User: The target is a cold shock domain-containing protein from the Terrabacteria group.

Target sequence: MARGKIKRIFAERGYGFIRLEDNSEVFFHRSSVKDTAFESLAEGQEVEVQVQSAARGPRASEVKPVQEQSRT

Starting binder: QSAEEIRNKRIVSELAPYFLRAYRRKRRRRAAGMSFSDASEKFANDIEAILREQLGEEEASKLSPDSIVKIIDIFLERAAAQ

Predicted structure:
Amino acid sequence: MARGKIKRIFAERGYGFIRLEDNSEVFFHRSSVKDTAFESLAEGQEVEVQVQSAARGPRASEVKPVQEQSRT
Amino acid sequence: QSAEEIRNKRIVSELAPYFLRAYRRKRRRRAAGMSFSDASEKFANDIEAILREQLGEEEASKLSPDSIVKIIDIFLERAAAQ
Repeated sequence: MARGKIKRIFAERGYGFIRLEDNSEVFFHRSSVKDTAFESLAEGQEVEVQVQSAARGPRASEVKPVQEQSRT
Repeated sequence: QSAEEIRNKRIVSELAPYFLRAYRRKRRRRAAGMSFSDASEKFANDIEAILREQLGEEEASKLSPDSIVKIIDIFLERAAAQ
């Protein structure tokens, strides 16, 4: 799992883009969102991402929010 | 295979030349330094415009917003297989 922040969300279209820590960008579709609803994600939110190389470019196979247990 | 899947595949087959021109624009924008996310957004906008122009407003309005993503995925998978 890589870590990144949501760069952009296109809520009506059901997809978005994530900026990873290595400065690369990945596409994600709402069907790849885990542990939360796609509609609850926000631009700038920190996420964990499973990246899948695909013929159509870098794509997330899994996107899930980073949880707050690390704050305690 | 759902009726939506069959329709999306037919759309890609029929409109492939238009989608390919839009894809070439995406590639040029990337080569000129546009980010992956920005170029991908413009590509999706180009695909939407093609669907509206070539299918007509009535037929295009039957497509859900998510169908546009699925249509793009079918096109890109086929383009990569070539």

Expert: All structures and binding outcomes here are computer predictions, not measurements.

User: Binder S37, in helix 2, hydrogen-bonds to target K7 and E25 and rests against F17. Is the S37E mutant predicted to bind more strongly or more weakly?

Expert: Far more weakly, and no reliable pose emerges. Glutamate may be too long here, and its charge could repel target E25.

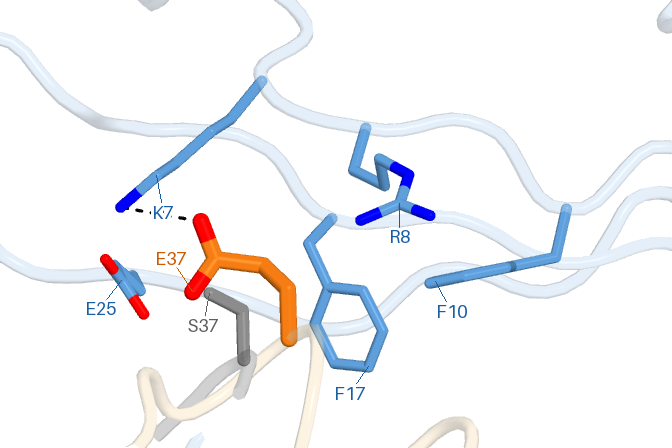
S37E near target K7, F17 and E25, with the old side chain gray, the new one orange and target residues blue. Each close-up shows one of several predicted models, with close polar atoms joined by dashes; the text follows the consensus of the predictions, so the two can differ.

User: In the same helix, E41 forms a salt bridge with target R8 and touches F10, while E48 pairs with target R13. Does E41F with E48L weaken the predicted interaction?

Expert: Yes, severely, leaving the pose uncertain. Removing both charge pairs is a plausible cause, though the replacements' effects can't be separated.

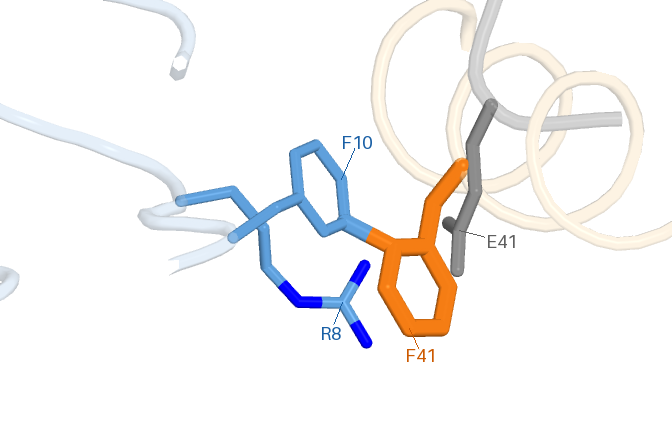
E41F beside target R8 and F10.

User: V69, in binder helix 4, lies against target Y15 and H29. Does V69I cost any predicted binding?

Expert: No, it holds, and the starting design stays. Isoleucine loses H29 but keeps Y15, so a similar hydrophobic side chain seems adequate.

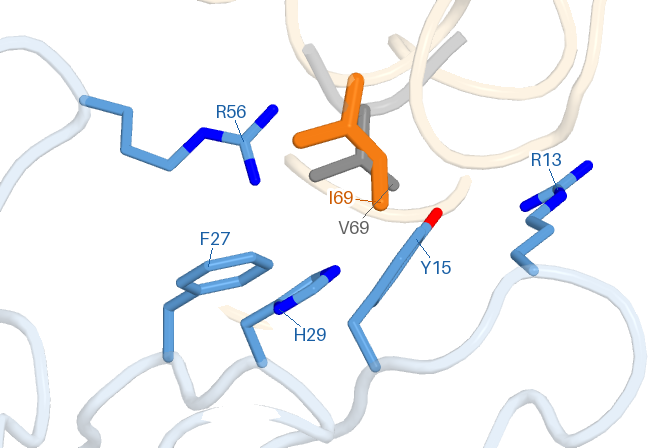
V69I near target Y15 and H29.

User: Binder F36, in helix 2, contacts target F17, E25, V26, F27 and P58, while P65, in helix 4, touches target E12. Would I regret ordering F36Y with P65A?

Expert: No, predicted binding improves, and both carry forward. Y36 keeps those contacts and adds a hydrogen bond to the target's P58 backbone, while A65 meets target R13. The new bond may help, but this pair can't settle the credit.

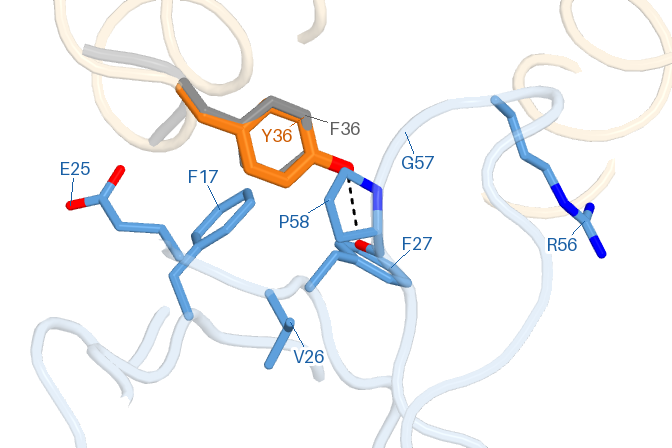
F36Y among target F17, E25, F27 and P58.

User: Binder A44, in helix 2, only grazes target R13 and Y15. Is A44V a predicted upgrade or downgrade?

Expert: A downgrade. Valine reaches target Y15, but binder V69 loses its hold on that ring, suggesting that extra bulk disturbs the neighboring packing.

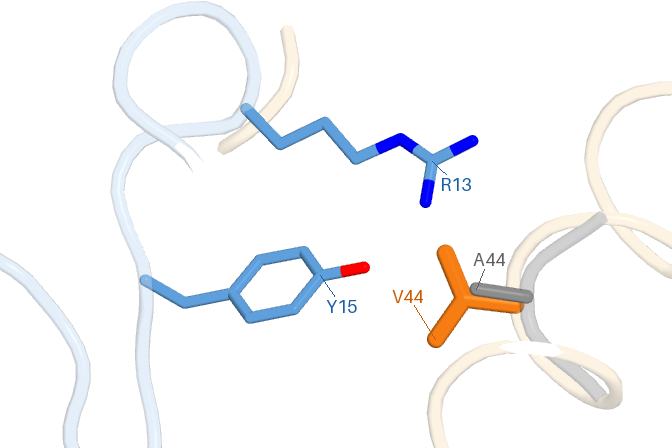
A44V beside target R13 and Y15.

User: Binder S40, a turn earlier, touches target F17. Suppose S40Y were introduced: what would happen to binding?

Expert: It is predicted to improve, making this the best design so far. Tyrosine spans target Y15, F17 and F27, probably covering an aromatic surface that serine leaves mostly bare.

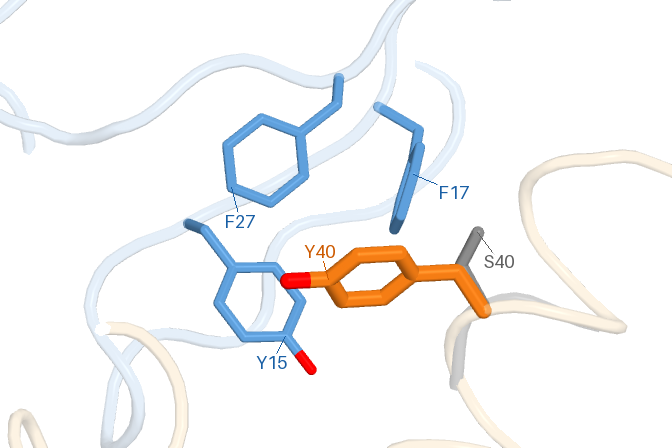
S40Y with target Y15, F17 and F27.

User: Binder N45 hydrogen-bonds to target R13. With N45D and Y40S together, is the mutant stronger or weaker than the best design so far?

Expert: Much weaker, by prediction. D45 forms a salt bridge with R13, but S40 retains only F17, and binder E77 loses its bridge to target R56. Losing the ring probably contributes, while N45D's own effect is unknown.

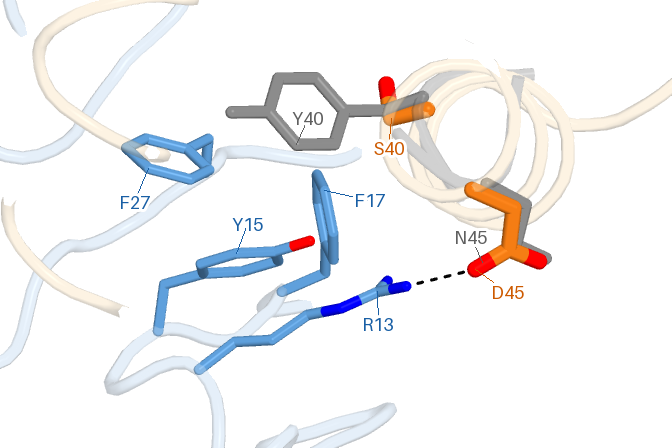
Y40S and N45D near target R13, Y15, F17 and F27.

User: Binder E41 pairs with target R8, and A65 now only brushes target E12 and R13. Does E41Q with A65G weaken the interaction?

Expert: No, it is essentially unaffected in the prediction, and neither is kept. Q41 still touches target F10 and trades the salt bridge for hydrogen bonds to R13 and Y15, which may compensate. G65 remains marginal.

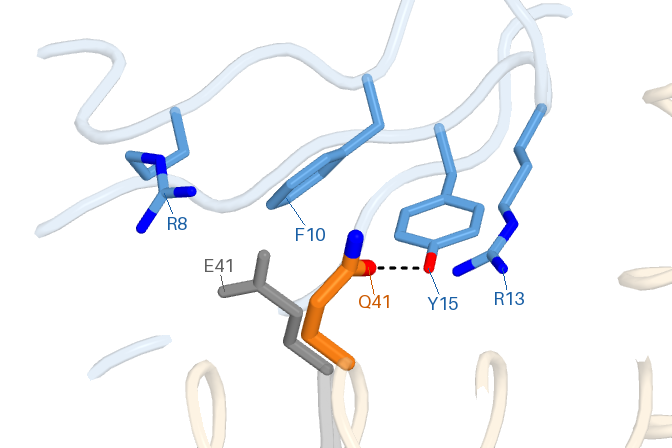
E41Q near target R8, F10, R13 and Y15.

User: Does V69Q, at the binder's contact with target Y15 and H29, cost anything?

Expert: Yes, predicted binding falls. Glutamine keeps Y15 and loses H29, but isoleucine did the same without penalty, so polarity is the likelier problem.

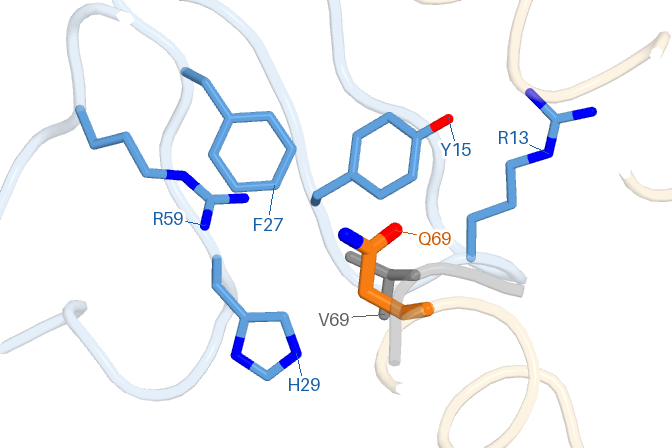
V69Q near target Y15 and H29.

User: Binder Y36 bonds to the target's P58 backbone, and S37 to target K7 and E25. Would I regret ordering Y36W with S37D?

Expert: Probably, as predicted binding is far worse. W36 keeps the packing but loses the P58 bond. D37 forms salt bridges with target K7 and R8, yet sits near the negative E25. That echoes S37E, although either replacement could be responsible.

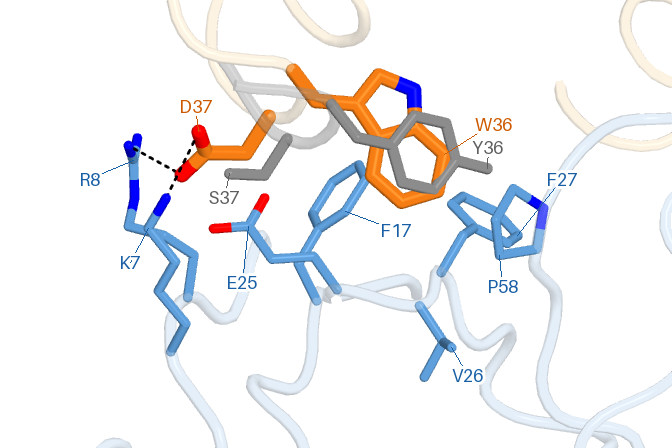
Y36W and S37D near target K7, R8, E25 and P58.

User: Binder E41 contacts target R8 and F10, and A44 skims R13 and Y15. Is E41L with A44I an upgrade or a downgrade?

Expert: A predicted downgrade. L41 keeps only F10, and I44 meets Y15 while binder Y40 loses it. Binder D73's bridge and E77's packing with target R56 also go. Crowding at 44 and lost polar bonding at 41 are both plausible causes.

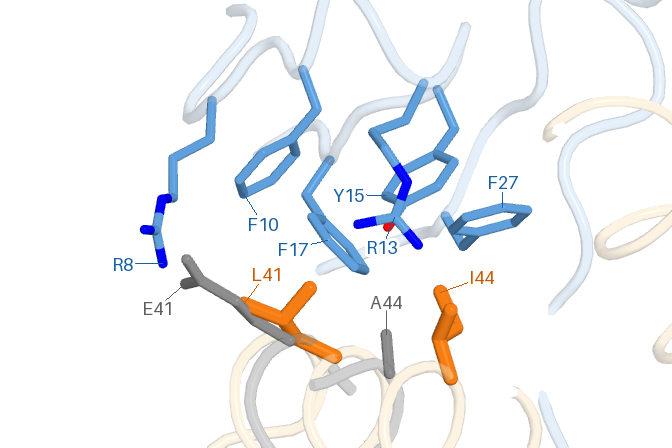
E41L and A44I near target R8, F10 and Y15.

User: K26, in binder helix 1, has no lasting target contact. What would K26Y do to binding?

Expert: It is expected to improve, and this becomes the best design so far. Y26 hardly touches target R56, but binder Y36 now packs against R56 and bonds to its backbone, and Y40 hydrogen-bonds to it too. Binder E77 lets go of R56, and Y36 of target V26. The benefit seems indirect, perhaps from settling R56 against the tyrosines.

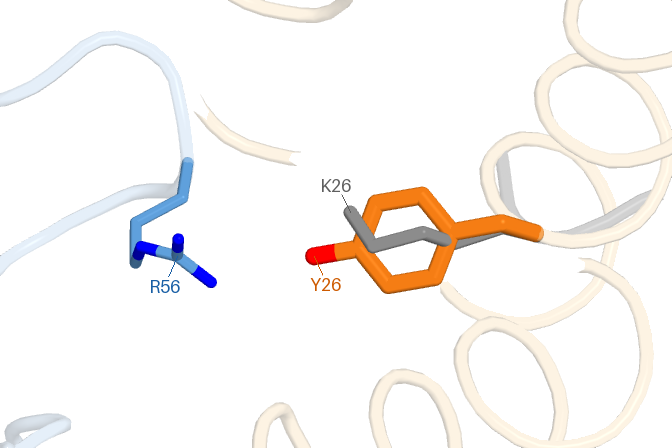
K26Y near target R56.

User: Binder Y36 now bonds to the backbone of target R56 and P58. Is Y36F stronger or weaker?

Expert: Weaker, by prediction. Most packing survives, but both bonds vanish and binder Y40 also releases R56. Since only a hydroxyl is removed, it likely anchors this target loop.

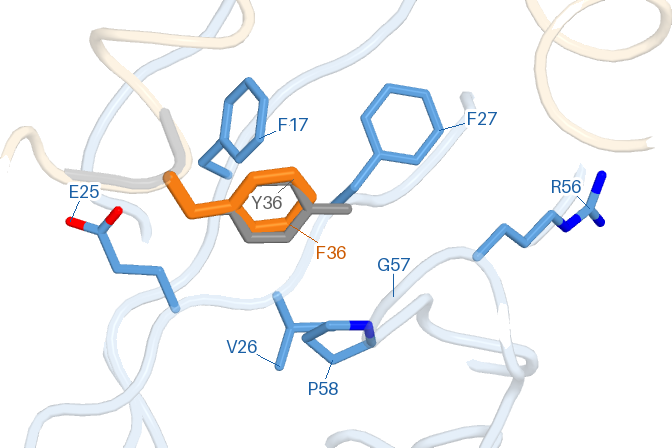
Y36F near target F27, R56 and P58.

User: Binder Y26 sits at the edge of target R56. Does Y26P weaken the predicted interaction?

Expert: Yes, greatly. Proline makes no stable target contact, and binder Y36 and Y40 lose their hydrogen bonds to R56. It may also distort helix 1, since it lacks the backbone NH a helix relies on.

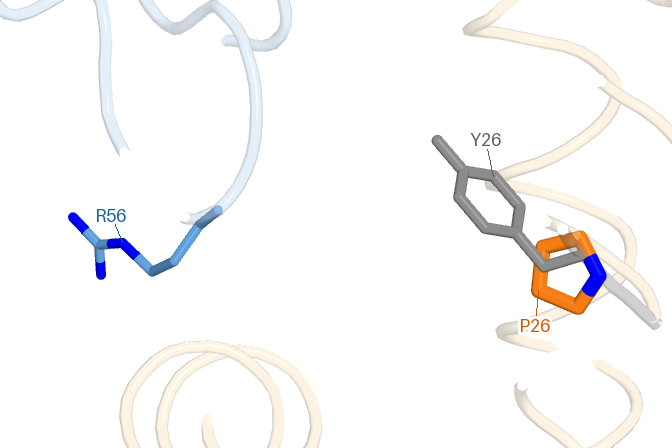
Y26P near target R56.

User: Binder A44 lightly touches target R13 and Y15, and I72, in helix 4, lightly touches R56. Does A44L with I72L cost any binding?

Expert: Yes, a great deal in the prediction. L44 presses on R13 and Y15, L72 has no persistent target contact, and binder Y36 and Y40 lose their bonds to R56. Bulk at 44 is again suspect, but I72L may share the blame.

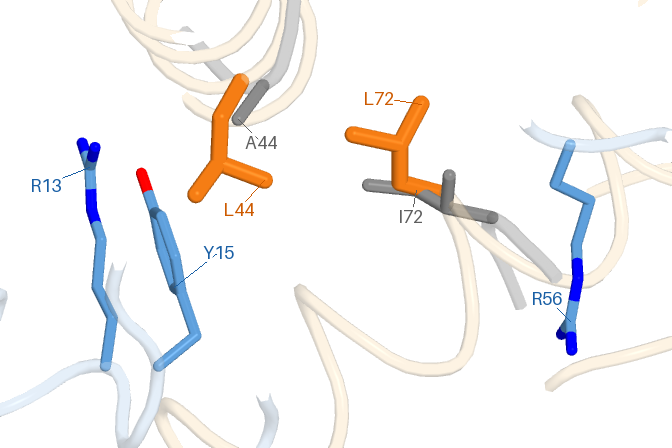
A44L and I72L near target R13, Y15 and R56.

User: Binder Y40 covers target Y15, F17 and F27, and touches and hydrogen-bonds to R56. Would I regret ordering Y40F?

Expert: Probably, since predicted binding drops sharply. Phenylalanine keeps the aromatic contacts but loses R56, and binder Y36 stops packing against R56 too. The hydroxyl apparently helps hold that arginine in place.

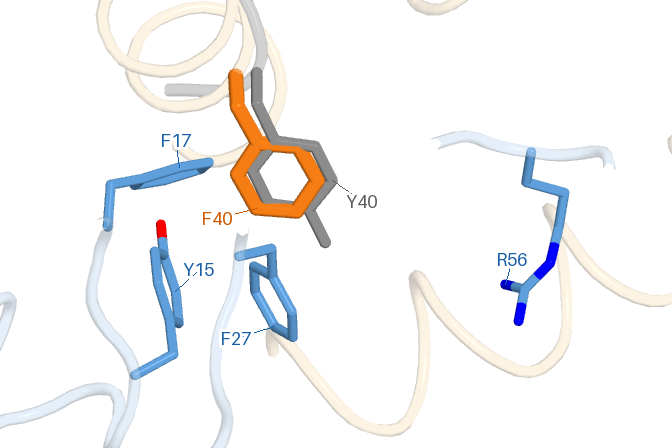
Y40F with target Y15, F17, F27 and R56.

User: Which design is best overall, and what does this target want?

Expert: The best carries K26Y, F36Y, S40Y and P65A, and is predicted to bind far better than the start.

Final binder: QSAEEIRNKRIVSELAPYFLRAYRRYRRRRAAGMSYSDAYEKFANDIEAILREQLGEEEASKLSADSIVKIIDIFLERAAAQ

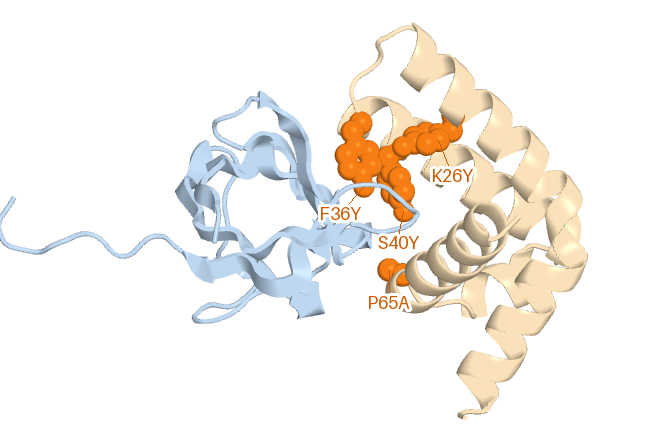
The final complex, with the target pale blue, the binder pale orange and changed side chains as orange spheres.

The predictions favor tyrosines at binder 36 and 40, whose rings together cover target Y15, F17 and F27 while their hydroxyls engage R56 and P58. Phenylalanine falls short at both. Tyrosine at binder 26 appears to support this arrangement, and proline there fares badly.

Nearby, they favor a small, neutral serine at binder 37, alanine at 44 and hydrophobic valine or isoleucine at 69. Around this core, the best design pairs binder E41 with target R8, N45 and E48 with R13, D66 with H29, and D73 with R56 and R59, although these are less well tested and glutamine seems acceptable at 41.

Avoid acids at 37, larger side chains at 44, glutamine at 69, and hydrophobic replacements at 41 and 48 together. A new salt bridge or packing contact is no guarantee of better predicted binding when it comes at the expense of existing ones.